# A helical minibinder for a Haladaptatus DUF7344 protein

Target, a DUF7344 domain-containing protein from Haladaptatus (possibly one domain of it): MSDDVLLGSGFGIKGEKYDDEAVENRLDTVFEMLADHQRRYVLRYLRETDDGIGSFDDLVKYIVAHDPESGNTERVVIRLYHTTLPKLEAAQFLTYDSGSGTVRYRSNPVVEELLDCVAYVE

Starting binder, 70 residues: SSPRERREFAEMLLEGMADIIRRREEKLERAIAAGASEDEIEYLRDLLDLARRIYEILREILEELEAEEQ

Folding the sequences together gives this model.
Amino acid sequence: MSDDVLLGSGFGIKGEKYDDEAVENRLDTVFEMLADHQRRYVLRYLRETDDGIGSFDDLVKYIVAHDPESGNTERVVIRLYHTTLPKLEAAQFLTYDSGSGTVRYRSNPVVEELLDCVAYVE
Amino acid sequence: SSPRERREFAEMLLEGMADIIRRREEKLERAIAAGASEDEIEYLRDLLDLARRIYEILREILEELEAEEQ
């Protein structure tokens, strides 16, 4: 585990009431989104790319290779296209251009913290 | 995700956050002992405070999930 995980996002909770409420609201949303295995693998993959950009096809390959609960490639493709990417995009964790097959990660400090936490235990 | 999946995820996150908190406490202690700048110490305290706050919210989430299973 790299020292980068320990440095976190710098998202403060220095006693400002608004900042505390922002963390609580955002954390509930991120928790619910990350409780799903395929959503975690999508974000994990995109975060590992140099520019936060990946292709739909590469996501499918990554999920099939790394998620033991994924099932076969056809099941991964269907869920990714119809459920996983739409939910992640609606929550603004990424954008997906179905015409090009391009997926772009939208960085979020709370997401970064929870994904780092998952890396310690998964 | 199901209620059981969310509970198991919260438990996993709490375990990971407890370890992150411990490591950040150690890093802050070492930085103070080494005479790090006030800016670096404040940054490390902010990171530690964030991890602690996330931990407490996850505890609350887990308690709510456990109560729902009753």
């Amino acid at each position: 585990m790299s020292d980068d995980v320990l440095l976190g996002s710098g998202f403060g909770i220095k006693g400002e009431k608004y900042d505390d409420e922002a963390v609580e609201n955002r954390l509930d949303t991120v928790f619910e989104m990350l409780a799903d295995h395929q959503r975690r693998y999508v974000l994990r993959y995109l975060r590992e790319t140099d520019d936060g950009i990946g292709s739909f096809d590469d996501l499918v390959k990554y999920i099939v290779a790394h998620d033991p609960e994924s099932g076969n490639t056809e099941r991964v493709v269907i869920r990714l296209y119809h459920t996983t990417l739409p939910k992640l995009e609606a929550a603004q964790f990424l954008t997906y251009d179905s015409g090009s097959g391009t997926v772009r990660y939208r960085s979020n400090p709370v997401v970064e913290e929870l994904l780092d936490c998952v890396a310690y235990v998964e | 995700s199901s209620p059981r999946e969310r509970r198991e995820f919260a438990e996993m996150l709490l375990e990971g956050m407890a370890d992150i908190i411990r490591r950040r406490e150690e890093k802050l202690e070492r930085a103070i002992a080494a005479g790090a700048s006030e800016d670096e110490i404040e940054y490390l305290r902010d990171l530690l405070d964030l991890a602690r706050r996330i931990y407490e919210i996850l505890r609350e989430i887990l308690e709510e999930l456990e109560a729902e299973e009753q």

The site centres on the target's Phe31, on a helix that also carries Glu24, Leu27, Leu34 and Ala35. Beside it lies the C-terminal helix with Glu113, Cys117, Val118 and Tyr120, and an N-terminal loop runs along one edge. The binder lays two helices across this surface. All structures and effects here come from a model's assessment of the predicted interface, not from measurement.

## Helix 1 and the target's C-terminal end

M17R is predicted to destabilize the complex. The binder's Met17 packs against the target's Cys117, whereas the arginine mutant cannot be placed with confidence. A long, positively charged side chain may fit poorly here, even with the target's Glu113 nearby.

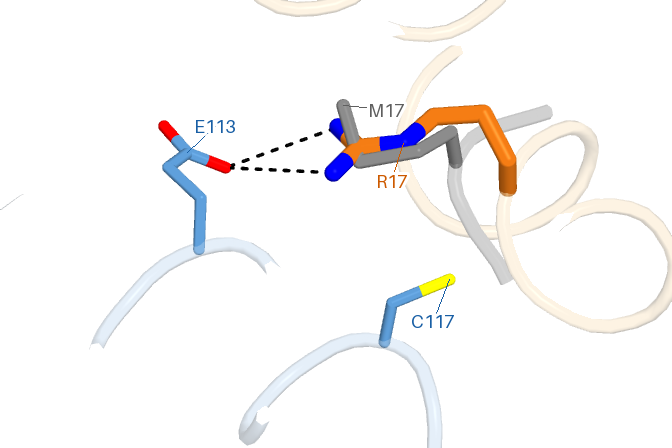
M17R near the target's Glu113 and Cys117, with the old side chain in gray, the new one in orange and target residues in blue. Here and below, any dashes link polar atoms that lie close in one sampled model; the description keeps to bonds found in a majority of the models.

E15V is predicted to be harmless, with no real gain either. The binder's Glu15 only grazes the target's Val121, and valine makes no lasting contact, so little seems to be at stake. The starting sequence stays.

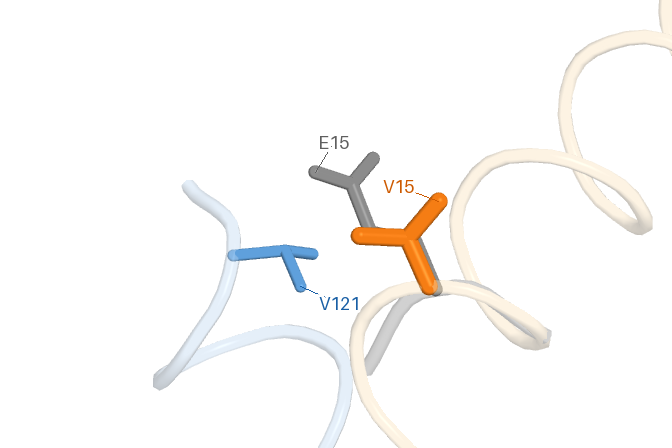
E15V beside the target's Val121.

## The patch around the target's Phe31

F9H is expected to hurt badly. The binder's Phe9 nestles among the target's Phe31, Leu34, Ala35, Arg40 and Val118, and with histidine the model finds no reliable arrangement. Histidine keeps a ring but is smaller and more polar, probably a poor match for this largely nonpolar pocket.

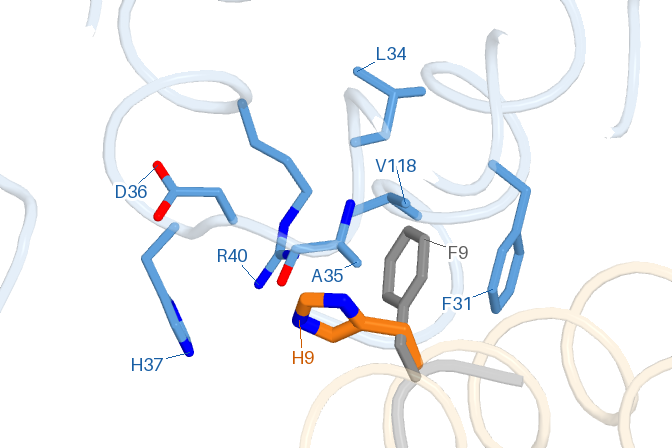
F9H laid onto the earlier design's pose, among the target's Phe31, Leu34, Ala35, Arg40 and Val118.

L13R is predicted to be very harmful. The binder's Leu13 spans the target's Phe31 and Cys117, while the mutant's position on the target is uncertain. Arginine would likely bury a charge where leucine supplies close hydrophobic packing.

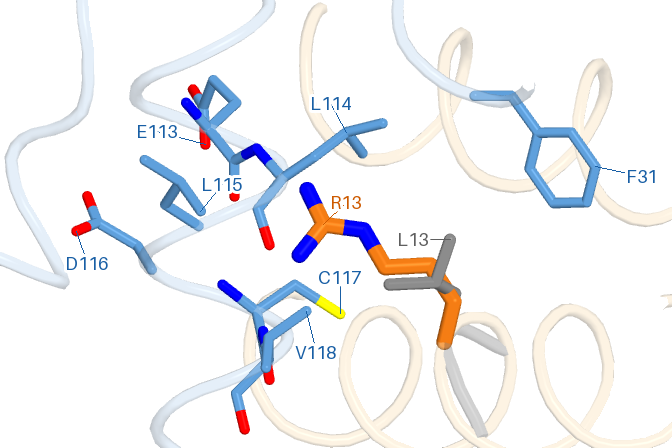
L13R laid onto the earlier design's pose, near the target's Phe31, Leu114, Cys117 and Val118.

On helix 2, L58N is predicted to destabilize the complex severely. The binder's Leu58 also rests on the target's Phe31, and no dependable binding mode emerges with asparagine. Its shorter, polar side chain presumably covers the ring less well and lacks hydrogen-bond partners there.

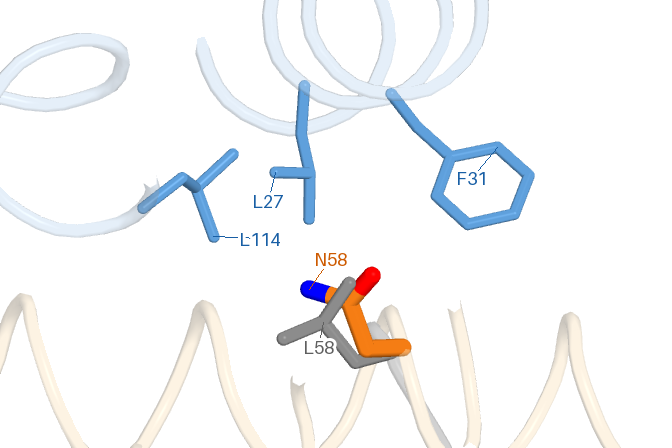
L58N with the target's Leu27, Phe31 and Leu114.

## Between the target's Glu113 and Phe31

M17Q is predicted to stabilize the complex. The binder trades methionine's packing on the target's Cys117 for a hydrogen bond from glutamine to the target's Glu113. Glutamine is neutral and close to methionine in length, which may explain why it suits a spot where arginine does not. This mutant becomes the best design so far, and the change is carried forward.

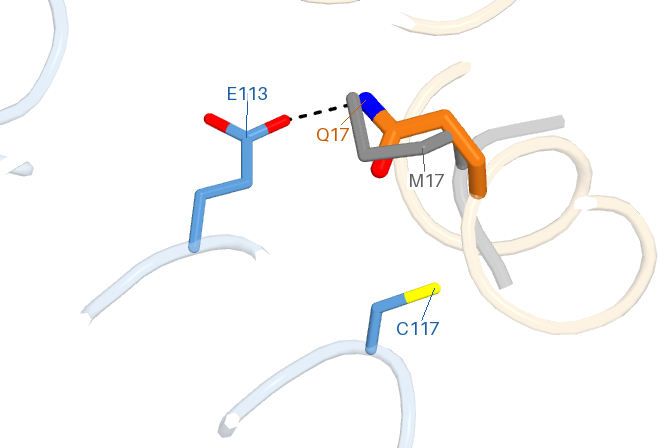
M17Q with the target's Glu113 and Cys117.

A10Q is expected to hurt a great deal. The binder's Ala10 sits directly against the target's Phe31, and the model cannot settle on a pose for the mutant. There is probably no room for more than a small side chain.

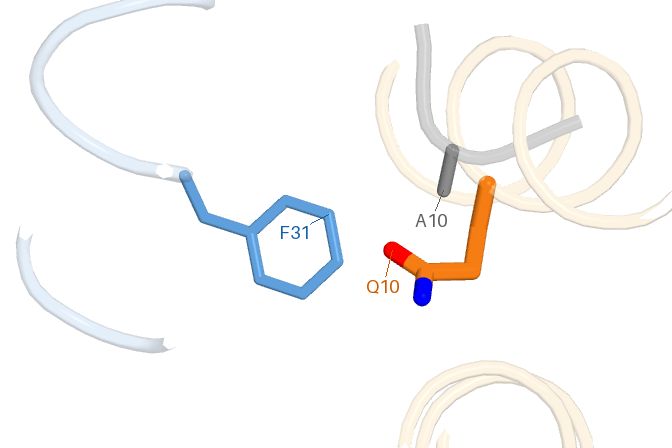
A10Q against the target's Phe31.

For A10D, the prediction is severe destabilization. Alanine's contact with the target's Phe31 again gives way to an uncertain placement. Aspartate is shorter than glutamine but adds a charge, and together these mutants suggest that binder position 10 should be small and nonpolar.

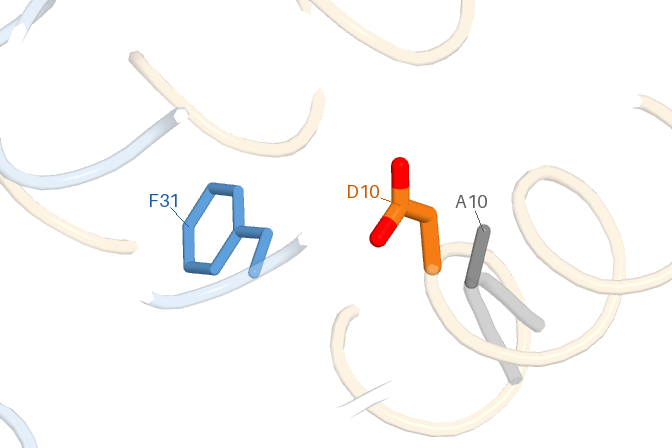
A10D against the target's Phe31.

## The rim by the target's N-terminal loop and C-terminal helix

Y43L is predicted to leave the complex about as stable as before. In the best design so far, the binder's Tyr43 just brushes the target's Ser9. Leucine has no consistent partner, and the binder's Leu50 also loses its packing on the target's Val23. These contacts appear dispensable in this background, and the change is not kept.

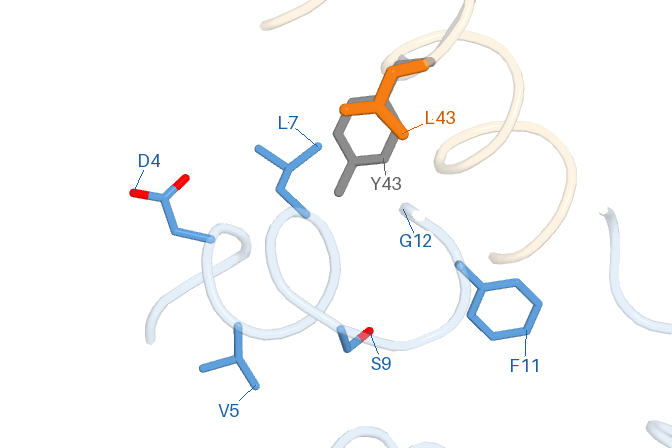
Y43L near the target's Val5, Leu7, Ser9 and Phe11.

R23Q is predicted to be neither helpful nor harmful. Arginine and glutamine at this binder position both hydrogen-bond to the target's Tyr120 and pack against it, suggesting that the positive charge is unnecessary. Arg23 stays.

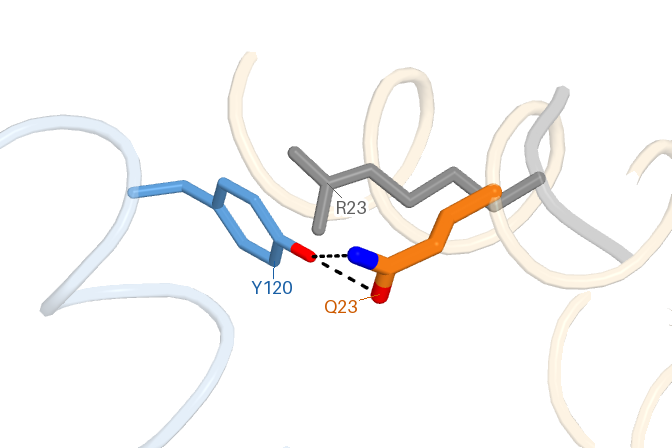
R23Q beside the target's Tyr120.

One residue along, R24H is predicted to be highly harmful. The binder's Arg24 forms a salt bridge with the target's Glu113, and the histidine mutant has no trustworthy pose. Histidine is shorter and mostly uncharged, so it probably cannot replace that pairing.

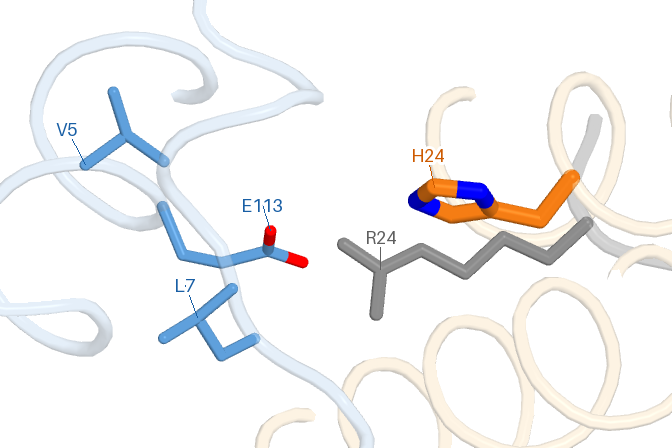
R24H with the target's Val5, Leu7 and Glu113.

## Helix 2 along the target's loop and Tyr18

R53T is expected to help. The binder's Arg53 makes a salt bridge with the target's Glu24, whereas threonine packs on the target's Tyr18 and hydrogen-bonds to it. A short side chain may let that loop lie closer to helix 2.

Contacts shift elsewhere too. The binder's Ser1 meets the target's Asp36, its Arg4 pairs with the target's Glu69, and its Glu5 comes near the like-charged Asp36. The binder's Gln17, Arg24 and Ile54 all let go of the target's Glu113, so that residue is evidently not needed in every pose. The gain may reflect this whole rearrangement. The mutant, carrying M17Q and R53T, is now the best design so far.

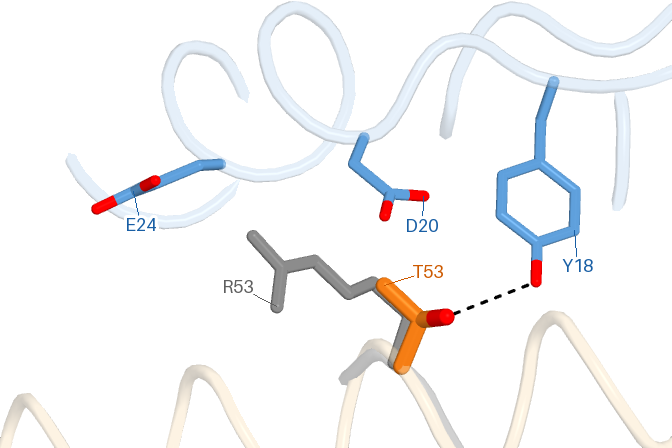
R53T with the target's Tyr18, Asp20 and Glu24.

Y43D is predicted to destabilize the complex. The binder's Tyr43 now packs on the target's Val5, and aspartate holds no stable contact. The binder's Gln17 regains its bond to the target's Glu113, while the new contacts of binder residues 1, 4 and 5 disappear. Since leucine is tolerated in the earlier background, the trouble may be a negative charge near the target's Asp3, or a loss of nonpolar bulk.

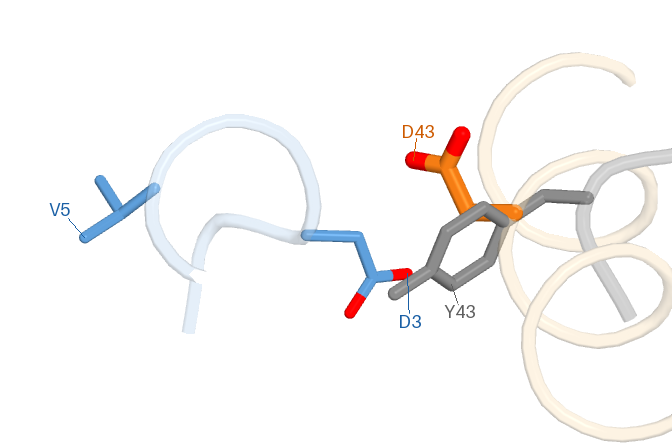
Y43D near the target's Asp3 and Val5.

D49S is also expected to hurt. The binder's Asp49 packs on the target's Tyr18 and makes a backbone hydrogen bond with it, and serine keeps neither, perhaps for lack of reach. The binder's Gln17 returns to the target's Glu113 and its Asp19 touches the target's Tyr120, but the contacts of its N-terminus with the target's Asp36 and Glu69 are again lost. Asp49 is retained.

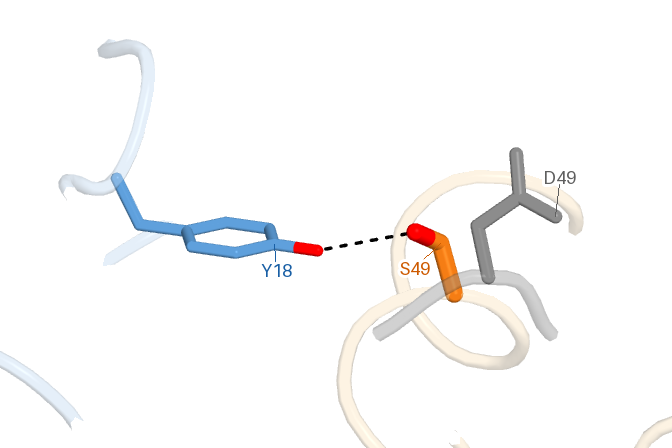
D49S beside the target's Tyr18.

T53K is predicted to be harmful. The binder gives up threonine's hold on the target's Tyr18, and lysine instead packs and forms a salt bridge with the target's Asp20. The wider shifts seen with R53T reverse, restoring the contacts with the target's Glu113 and removing those at the binder's N-terminus. Both arginine and lysine find an acidic partner yet trail threonine, which suggests that fitting against Tyr18 is worth more than an ion pair here. Thr53 stays.

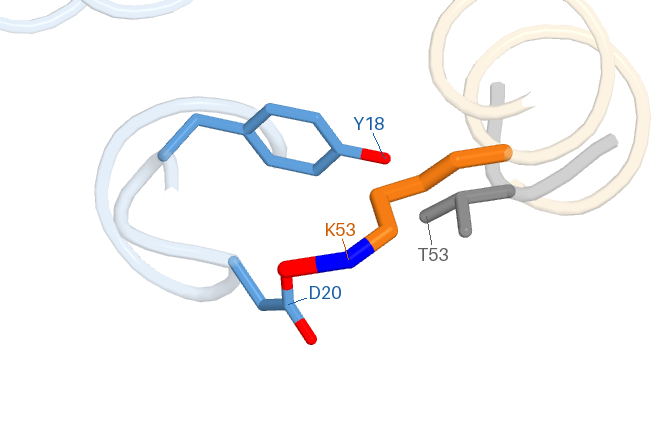
T53K with the target's Tyr18 and Asp20.

## The edge of the Phe31 patch

I61K is predicted to stabilize the complex. The binder's Ile61 packs on the target's Phe31, and lysine keeps that contact while adding a salt bridge to the target's Asp28. Its hydrocarbon stem can apparently cover the ring while its charged tip reaches the acid. Elsewhere, the binder's Glu5 leaves the like-charged target Glu69, which may help, and its Arg6 loses packing on the target's Ala35. The change is kept.

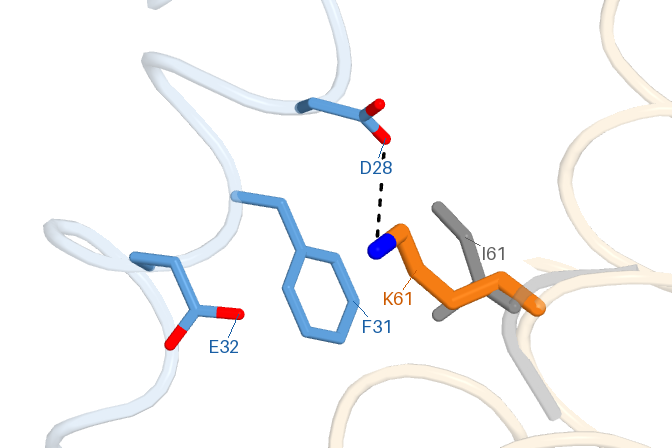
I61K with the target's Asp28, Phe31 and Glu32.

## What this target wants from a binder

The best design overall combines M17Q, R53T and I61K. Its modelled interface is confident, and it is predicted to form a far more stable complex than the starting binder.

Final binder: SSPRERREFAEMLLEGQADIIRRREEKLERAIAAGASEDEIEYLRDLLDLARTIYEILREKLEELEAEEQ

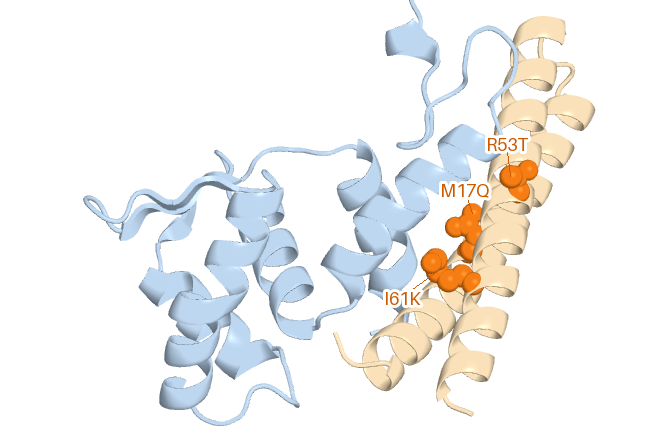
The whole final complex, with the target in pale blue, the binder in pale orange and side chains that differ from the start as orange spheres.

The predictions favor a nonpolar core over the target's Phe31 and its neighbours Leu27, Leu34, Cys117 and Val118. On the binder, that means phenylalanine at 9, a small alanine at 10 and leucines at 13 and 58. Every polar or charged replacement tried at these positions is strongly disfavored.

Around that core, they favor polar side chains of the appropriate length. The binder's Asp49 and short Thr53 engage the target's Tyr18, and its Lys61 reaches both Phe31 and Asp28. Glutamine is preferred at binder position 17, and arginine over histidine at 24, although neither keeps its bond to the target's Glu113 in the final model.

Binder positions 15 and 23 tolerate the changes tried, and 43 accepts leucine. The predictions argue against aspartate at 43, serine at 49 and long positive side chains at 17 or 53. On this acidic surface, a positive charge is favored where it adds to existing packing, and disfavored where it displaces that packing.